Side-chain changes in a minibinder directed at a viral tail protein

The starting design is a 74-residue minibinder that lays its second strand along a strand of the target, a tail protein from a viral metagenome, while its first and third helices rest on the neighboring surface. All structures and binding effects described here are predicted by computation, not measured in a laboratory.

Target sequence: MPTSTIRIFKNKQVGKNASITPGTPVYLGKVGPDARFWMDASWAGSGAIKIVQRICDTPEGTYYQPSTAVATTIVASMAAGRNRFSASLVGSEWFKPRVVEKNIATGTIDLTMIIRY

Starting design: QKQIRSLKKILKYLEKLIKKQKKKLSEDEIAKVPLKINSDGSIYVVLDDDSPPSKYANLLHNYYIAQNQLKQLQ

Folding the sequences together gives this model.
């Protein structure tokens, strides 16, 4: 199975108390619950950010954060800096991460996703 | 099987979008499509700013993944 490296946001602004998400979803396919992904996140801002999984069974449906006991938050809070995070995929076919600025100040995000299918 | 039918539907959907998105690209933009498939089969793709070449690259990536998964089931 191939490894995909997907640069989701290239130095993209996130306004104060705003969120961004890619316009085009990532197809995960029928990956099992053991599939792995990592996120390299670089945040430049005086505030903090949150990064969540959003999923849908269809590519053009309304994407939602899973509300199960399985952790769906990739990053609960990240201050300025660079970190790599990992989490289990929730098992839906279509995926759009969301970056949320936690109501402090505009900042800039560089976000890369690495998937091992 | 149900999963094979689902993947075939996804491939048809992606083929439609790939055709549509390609019409939005000039020859110069096609050369700049930010998708690379390495010799070991790994893929690099950029979705940045949802530009027309990046959208096309993501559709090709999604198609490649769906196609590979279908091959594994057949």

Binder residues Ile43, Val45 and Leu47 form backbone hydrogen bonds along the target's Thr3, Thr5 and Arg7. The binder's Ile10, Asn62, Ile65 and Ala66 gather around target Tyr27. Each mutant is built from and compared with the template, meaning the best design so far. All changes are in the binder.

If Gln3Leu + Ser42Val + Gln72His were made, binding would probably be severely compromised. In the template, Gln3 rests against target Lys30, Ser42 grazes target Thr3, and Gln72 has no lasting contact. The mutant cannot be placed reliably on the target, and these modest contacts do not explain why.

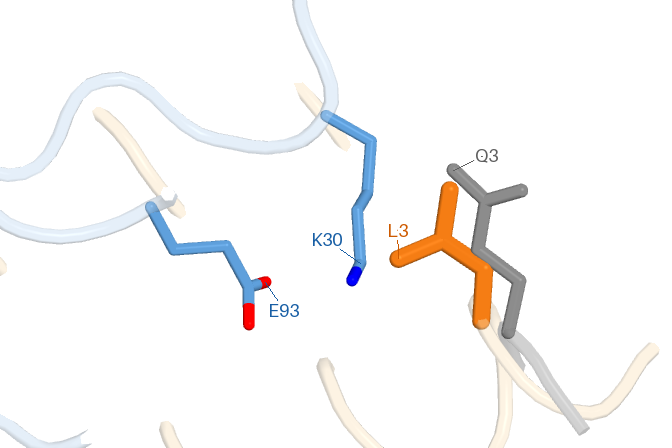
Gln3Leu, overlaid on the template's pose near target Lys30 and Glu93, with the old side chain gray, the new one orange and target residues blue. Throughout, dashed lines are the polar contacts of just the one model drawn; a bond that most other predictions lack is treated as absent in the text.

Our model suggests that Val45Lys + Asn58Gln greatly hinders recognition of the target, leaving no dependable pose. Val45 normally lies against target Ile6, a hydrophobic setting that probably suits a charged lysine poorly. Asn58 hydrogen bonds to the backbone of target Pro25, and the longer glutamine may overshoot it.

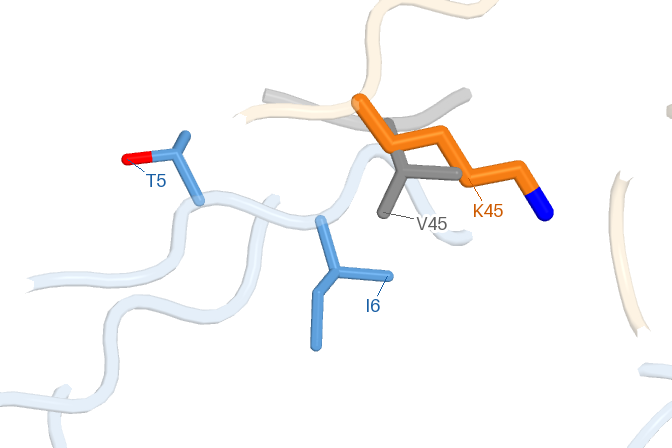
Val45Lys beside target Thr5 and Ile6.

Gln3Glu + Tyr44Leu + Asn58Gln is predicted to weaken binding sharply, again without a settled pose. It removes the Tyr44 ring from target Thr5 and puts an acid near target Lys30. Sharing Asn58Gln with the previous mutant casts suspicion on that change, although neither mutant isolates it.

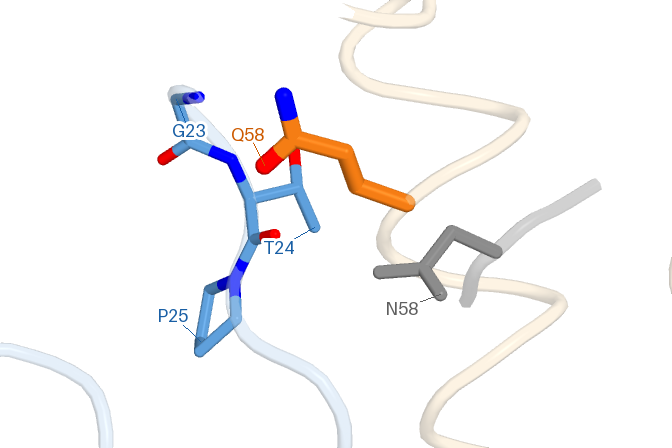
Asn58Gln, overlaid on the template's pose near target Gly23, Thr24 and Pro25.

The Tyr64Asn + Gln69Ile mutant is thought to be less able to bind. Position 64 gives up only a faint contact with target Pro2. Gln69, however, lies on target Gly29 and hydrogen bonds to the backbone of Lys30, whereas isoleucine has no polar group and touches Val31 instead. The lost bond may matter, even though binder Ser42 gains hydrogen bonds to target Thr3.

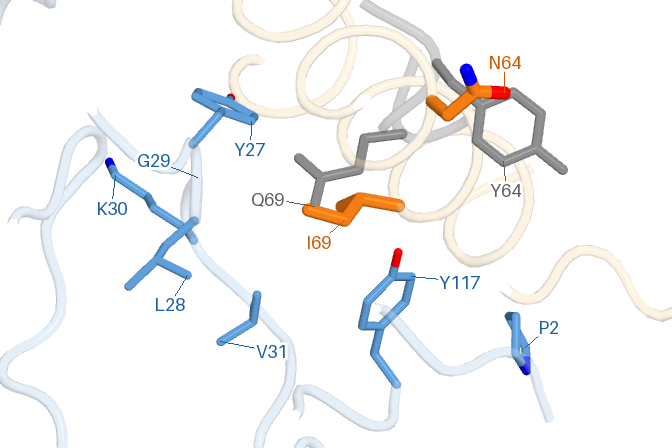
Gln69Ile and Tyr64Asn, with target Pro2 and the stretch from Tyr27 to Val31.

For Val46Ala + Asn58Met + Gln69Tyr, predicted affinity is much worse, and no trustworthy pose emerges. The changes shorten the side chain on target Arg7 and replace the amides that bond to the backbone of target Pro25 and Lys30. Methionine cannot donate asparagine's hydrogen bond, a plausible but unproven cause.

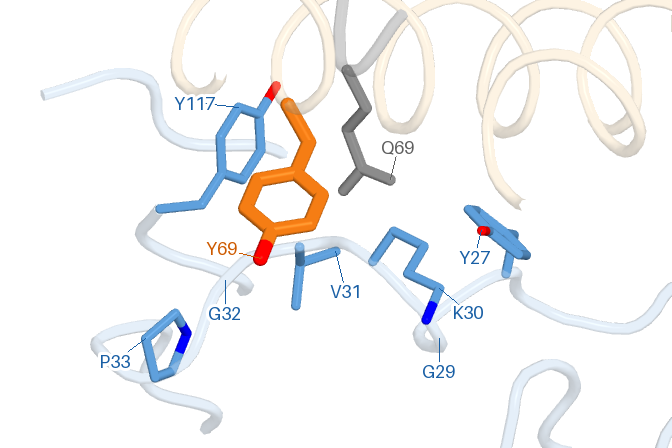
Gln69Tyr near target Tyr27, Gly29, Lys30 and Val31.

The binder bearing Ile10Thr + Asn68Tyr is expected to engage the target more tightly than the template does. Thr10 keeps isoleucine's contacts with target Tyr27 and Trp94. Where Asn68 only brushed target Pro2, the larger tyrosine covers Met1 and Pro2 and hydrogen bonds to the Met1 backbone. Binder Gly41 also gains a backbone bond with target Thr3, extending the strand pairing. The new contacts suggest a role for tyrosine, but the changes are not tested separately. Both are carried forward into the new template.

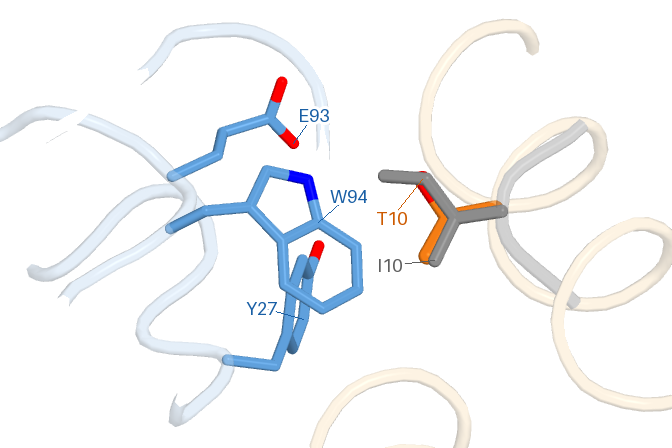
Ile10Thr beside target Tyr27, Glu93 and Trp94.

If Gly41Glu + Leu47Val + Asn62Arg were introduced, binding would probably suffer greatly. Glu41 adds contact with target Met1, but the shorter Val47 no longer reaches target Pro22 and Thr24. Arg62 lies on target Tyr27 and Trp94 without asparagine's hydrogen bonds to the backbone of Pro25 and Tyr27. Binder Thr10 loses contact with both aromatic rings, perhaps because the arginine crowds it out.

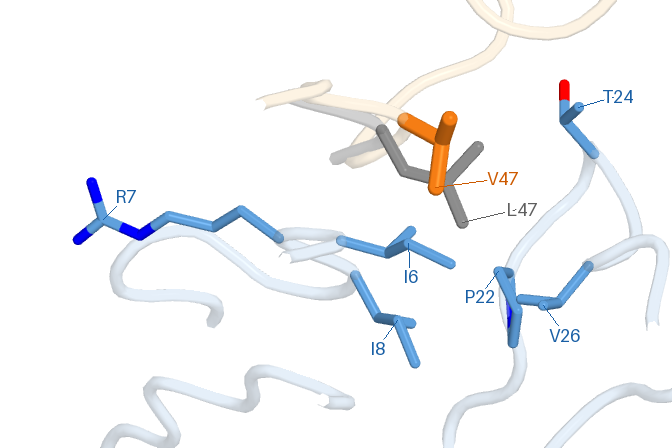
Leu47Val among target Ile6, Ile8, Pro22 and Thr24.

Our model suggests that Val46Ala + Asp48Glu has little effect on recognition. Alanine still touches target Arg7. The template's Asp48 forms a salt bridge with target Lys12 and hydrogen bonds to the backbone of Arg7 and Lys10; Glu48 trades these for a salt bridge with Arg7. Either acid appears to find a partner on this basic patch. The template is retained.

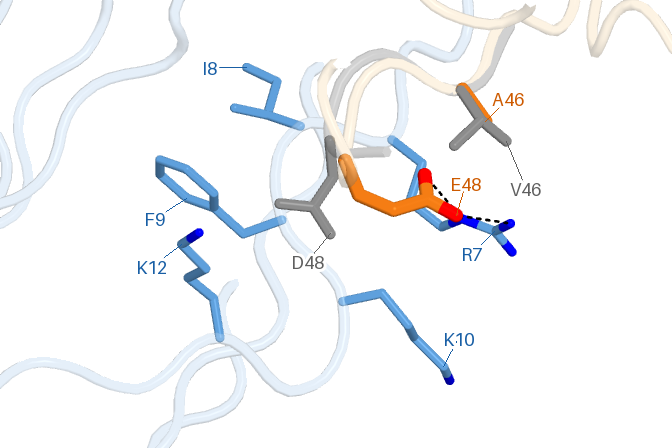
Asp48Glu and Val46Ala near target Arg7, Phe9, Lys10 and Lys12.

Asp48Ser + Lys55Arg + Gln69Arg weakens predicted binding considerably. Ser48 preserves the backbone bond to target Arg7 but, being uncharged, loses the Lys12 salt bridge. Position 55 stays at the fringe of target Thr24. Arg69 moves to target Val31, abandoning glutamine's bonds to the backbone of Leu28 and Lys30. Added positive charge may also be unwelcome among the target's lysines.

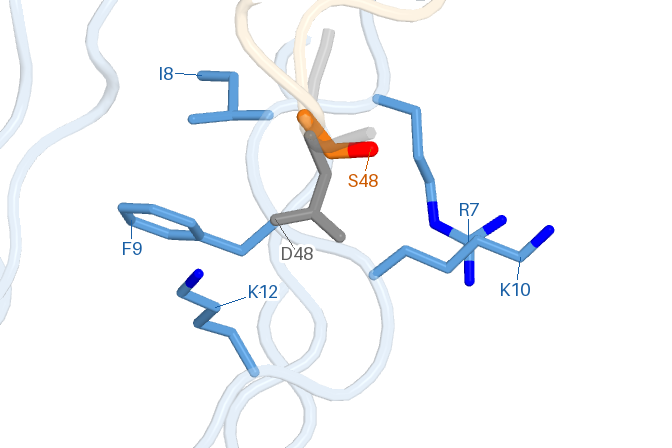
Asp48Ser near target Arg7, Phe9, Lys10 and Lys12.

The Leu14Asn + Tyr44Lys + Leu47Lys mutant is thought to be far less able to bind, and its position on the target is uncertain. In the template, Leu14 touches target Trp94, Tyr44 covers Thr5, and Leu47 sits among Ile8, Pro22 and Thr24. Polar and charged replacements probably serve these packing roles badly.

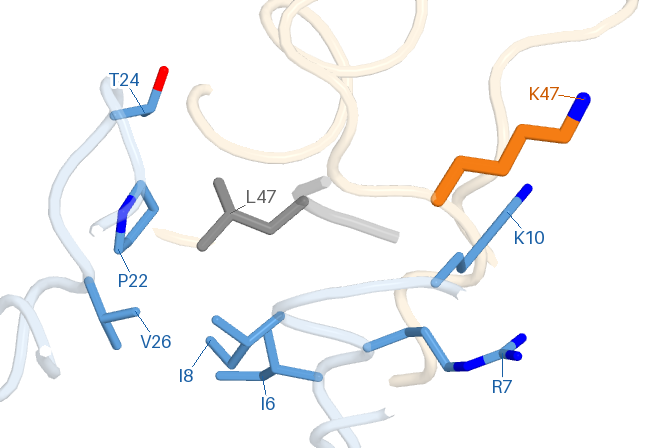
Leu47Lys, overlaid on the template's pose near target Ile6, Ile8, Pro22 and Thr24.

With Leu47Glu + Asp48His + Asn62Asp, computed affinity worsens. The binder's loop appears to shift: Glu47 leaves the hydrophobic site, and His48 moves in against target Ile6, Ile8 and Thr24, taking over the backbone bond to Arg7. The Lys12 salt bridge disappears. Asp62 still touches target Tyr27, but lacks the amide hydrogens to donate to backbone carbonyls and loses asparagine's bonds.

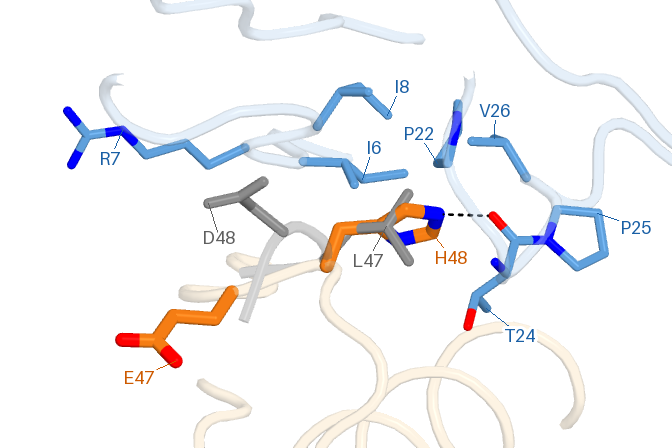
Asp48His and Leu47Glu near target Ile6, Arg7, Ile8 and Thr24.

The binder bearing Leu47Arg + Ile65Leu + Tyr68Asp is modelled as holding the target much less tightly than the template does. Arg47 still packs against target Ile8 and bonds to the Thr24 backbone, but brings charge to a largely nonpolar site. Leu65 loses target Pro2, and the small Asp68 releases Met1 and only grazes Pro2. Binder Gly41 no longer pairs with target Thr3, suggesting that this end of the interface loosens.

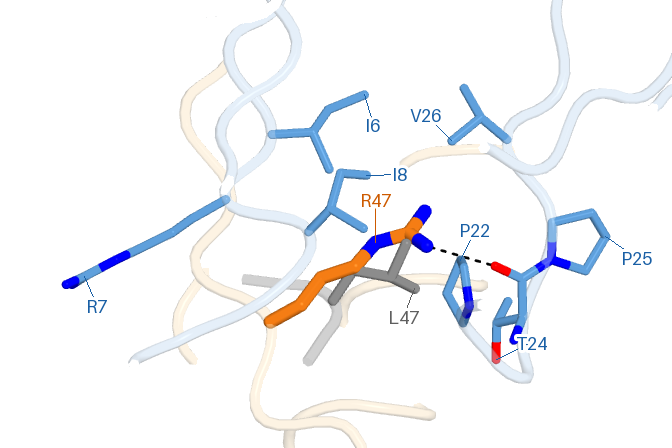
Leu47Arg near target Ile6, Arg7, Ile8 and Thr24.

If His61Lys + Ala66Val + Tyr68Asn were made, binding would probably be badly compromised; the model finds no convincing pose. His61 normally hydrogen bonds to target Ser4 and lies on Ile6, a combination a flexible lysine may not reproduce. Valine adds bulk where Ala66 meets target Tyr27. Asn68 merely restores the starting residue, so it is unlikely to explain the whole loss.

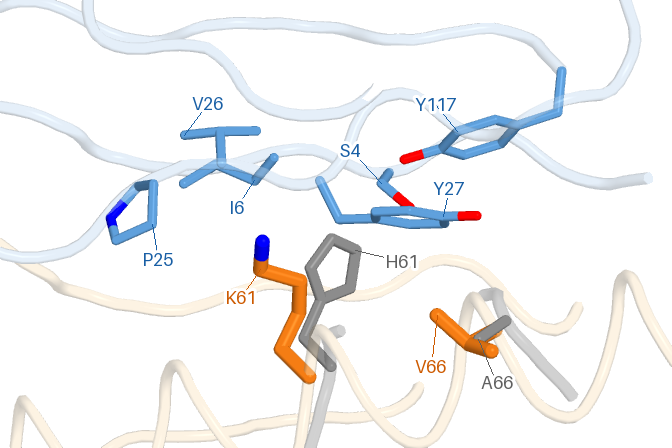
His61Lys and Ala66Val near target Ser4, Ile6 and Tyr27.

Our model suggests that Val45Ile + Leu47Ala strongly hinders recognition. Ile45 retains valine's backbone bonds and its contact with target Ile6. Ala47, in contrast, scarcely reaches target Ile8 and loses the backbone bond to Arg7. Vacating leucine's site seems the likelier cause, although the bulkier isoleucine could contribute to the lost pairing between binder Gly41 and target Thr3.

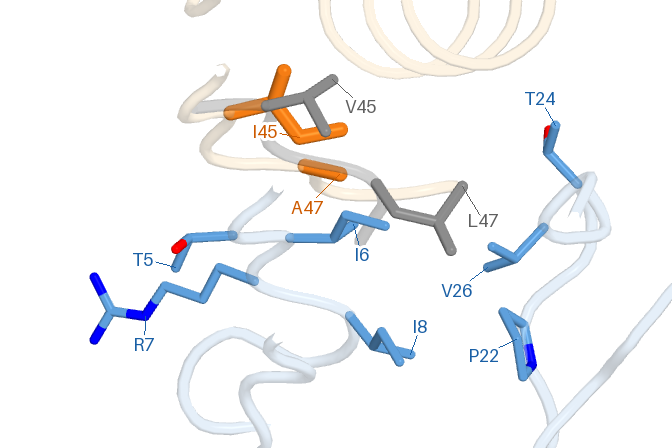
Leu47Ala and Val45Ile near target Thr5, Ile6, Arg7 and Ile8.

Ile43Thr + Asp48Ala is expected to weaken binding. Thr43 keeps the strand pairing and replaces packing against target Ser4 with a hydrogen bond. Ala48 only touches target Lys10, having lost aspartate's hydrogen bonds and salt bridge. This again suggests that an acid suits position 48.

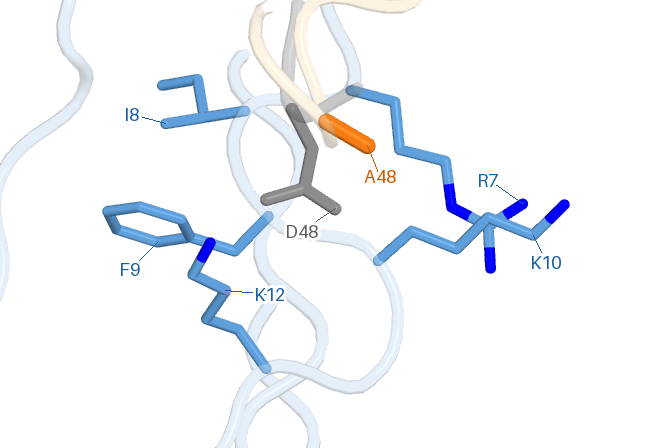
Asp48Ala near target Arg7, Phe9, Lys10 and Lys12.

The Ser6Arg + Val46Ala + Gln69Tyr mutant is thought to be better able to bind. Ser6 hardly reaches target Glu93, whereas the long, positive arginine forms a salt bridge with it. Tyr69 spreads over target Tyr27, Leu28 and Gly29 and keeps a bond to the Leu28 backbone. Ala46 still touches target Arg7, which now also bonds to binder Tyr44 and Asp48, perhaps because alanine leaves more room. No single change can take the credit, and all three enter the new template. Since Val46Ala and Gln69Tyr earlier accompanied Asn58Met, the methionine now looks the likelier cause of that loss, though the backgrounds differ.

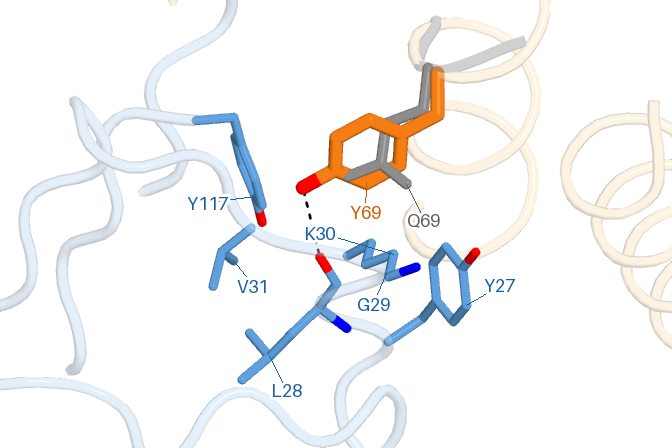
Gln69Tyr beside target Tyr27, Leu28, Gly29 and Lys30.

For Gly41Val + Ile43Leu + Ala46Leu, predicted affinity falls steeply. Val41 leaves the target, and Leu43 loses its backbone bonds to target Thr3 and Thr5. Leu46 takes over the contact with target Ile6 and the backbone bond to Arg7 from binder Val45. The binder's strand seems to have slipped out of register.

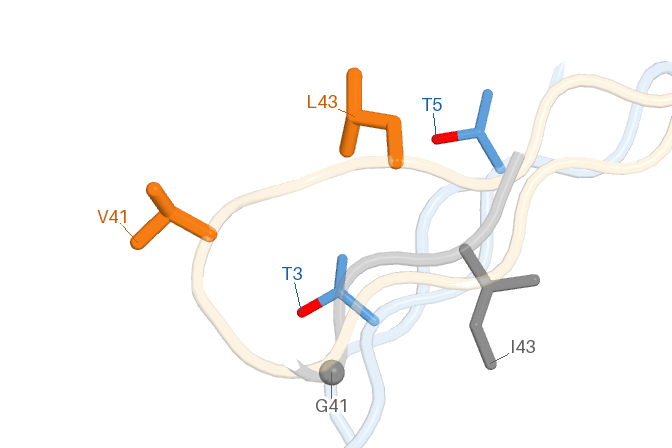
Ile43Leu and Gly41Val near target Thr3 and Thr5, with the template overlaid on the mutant's pose.

The binder bearing Gly41Ser + Tyr64Arg is predicted to engage the target far less tightly than the template does. Neither tyrosine nor arginine at position 64 makes a lasting contact, while Ser41 loses glycine's backbone bond to target Thr3. Every mutant replacing Gly41 fares poorly, so its backbone flexibility may matter, although other changes are always present.

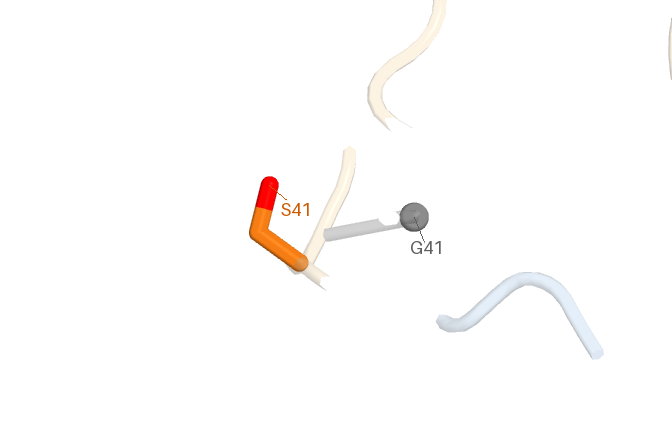
Gly41Ser, with no target residue close enough to be drawn.

The best design overall carries Ser6Arg + Ile10Thr + Val46Ala + Asn68Tyr + Gln69Tyr. It is predicted to bind far better than the starting design, with a confidently modelled interface.

Final design: QKQIRRLKKTLKYLEKLIKKQKKKLSEDEIAKVPLKINSDGSIYVALDDDSPPSKYANLLHNYYIAQYYLKQLQ

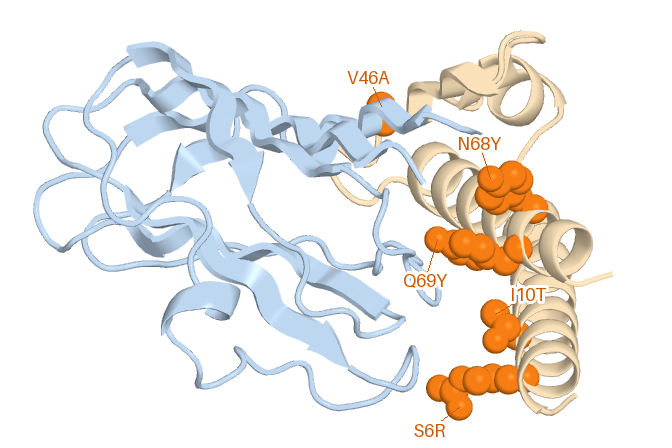
The final complex, with the target pale blue, the binder pale orange and side chains that differ from the start as orange spheres.

The predictions favor a binder that pairs in register with the target's strand from Thr3 to Arg7, using glycine at binder position 41 and β-branched hydrophobic residues at 43 and 45. They favor Tyr44 and a small residue at 46 beside target Arg7, leucine at 47 against target Ile6 and Ile8, and an acid at 48 for the basic patch.

On the binder's helices, the predictions favor Asn58 and Asn62 as hydrogen-bond partners for the target backbone at Pro25 and Tyr27, His61 at target Ser4, and Thr10, Ile65 and Ala66 around target Tyr27. At the edges, they favor Arg6 opposite target Glu93, Tyr68 over target Met1 and Pro2, and Tyr69 along target Tyr27 to Gly29. They disfavor replacing Gly41 or either asparagine, placing charge at 45 or 47, shrinking Leu47 or Tyr68, and removing the acid at 48. Because every mutant combines changes, each of these preferences remains an inference.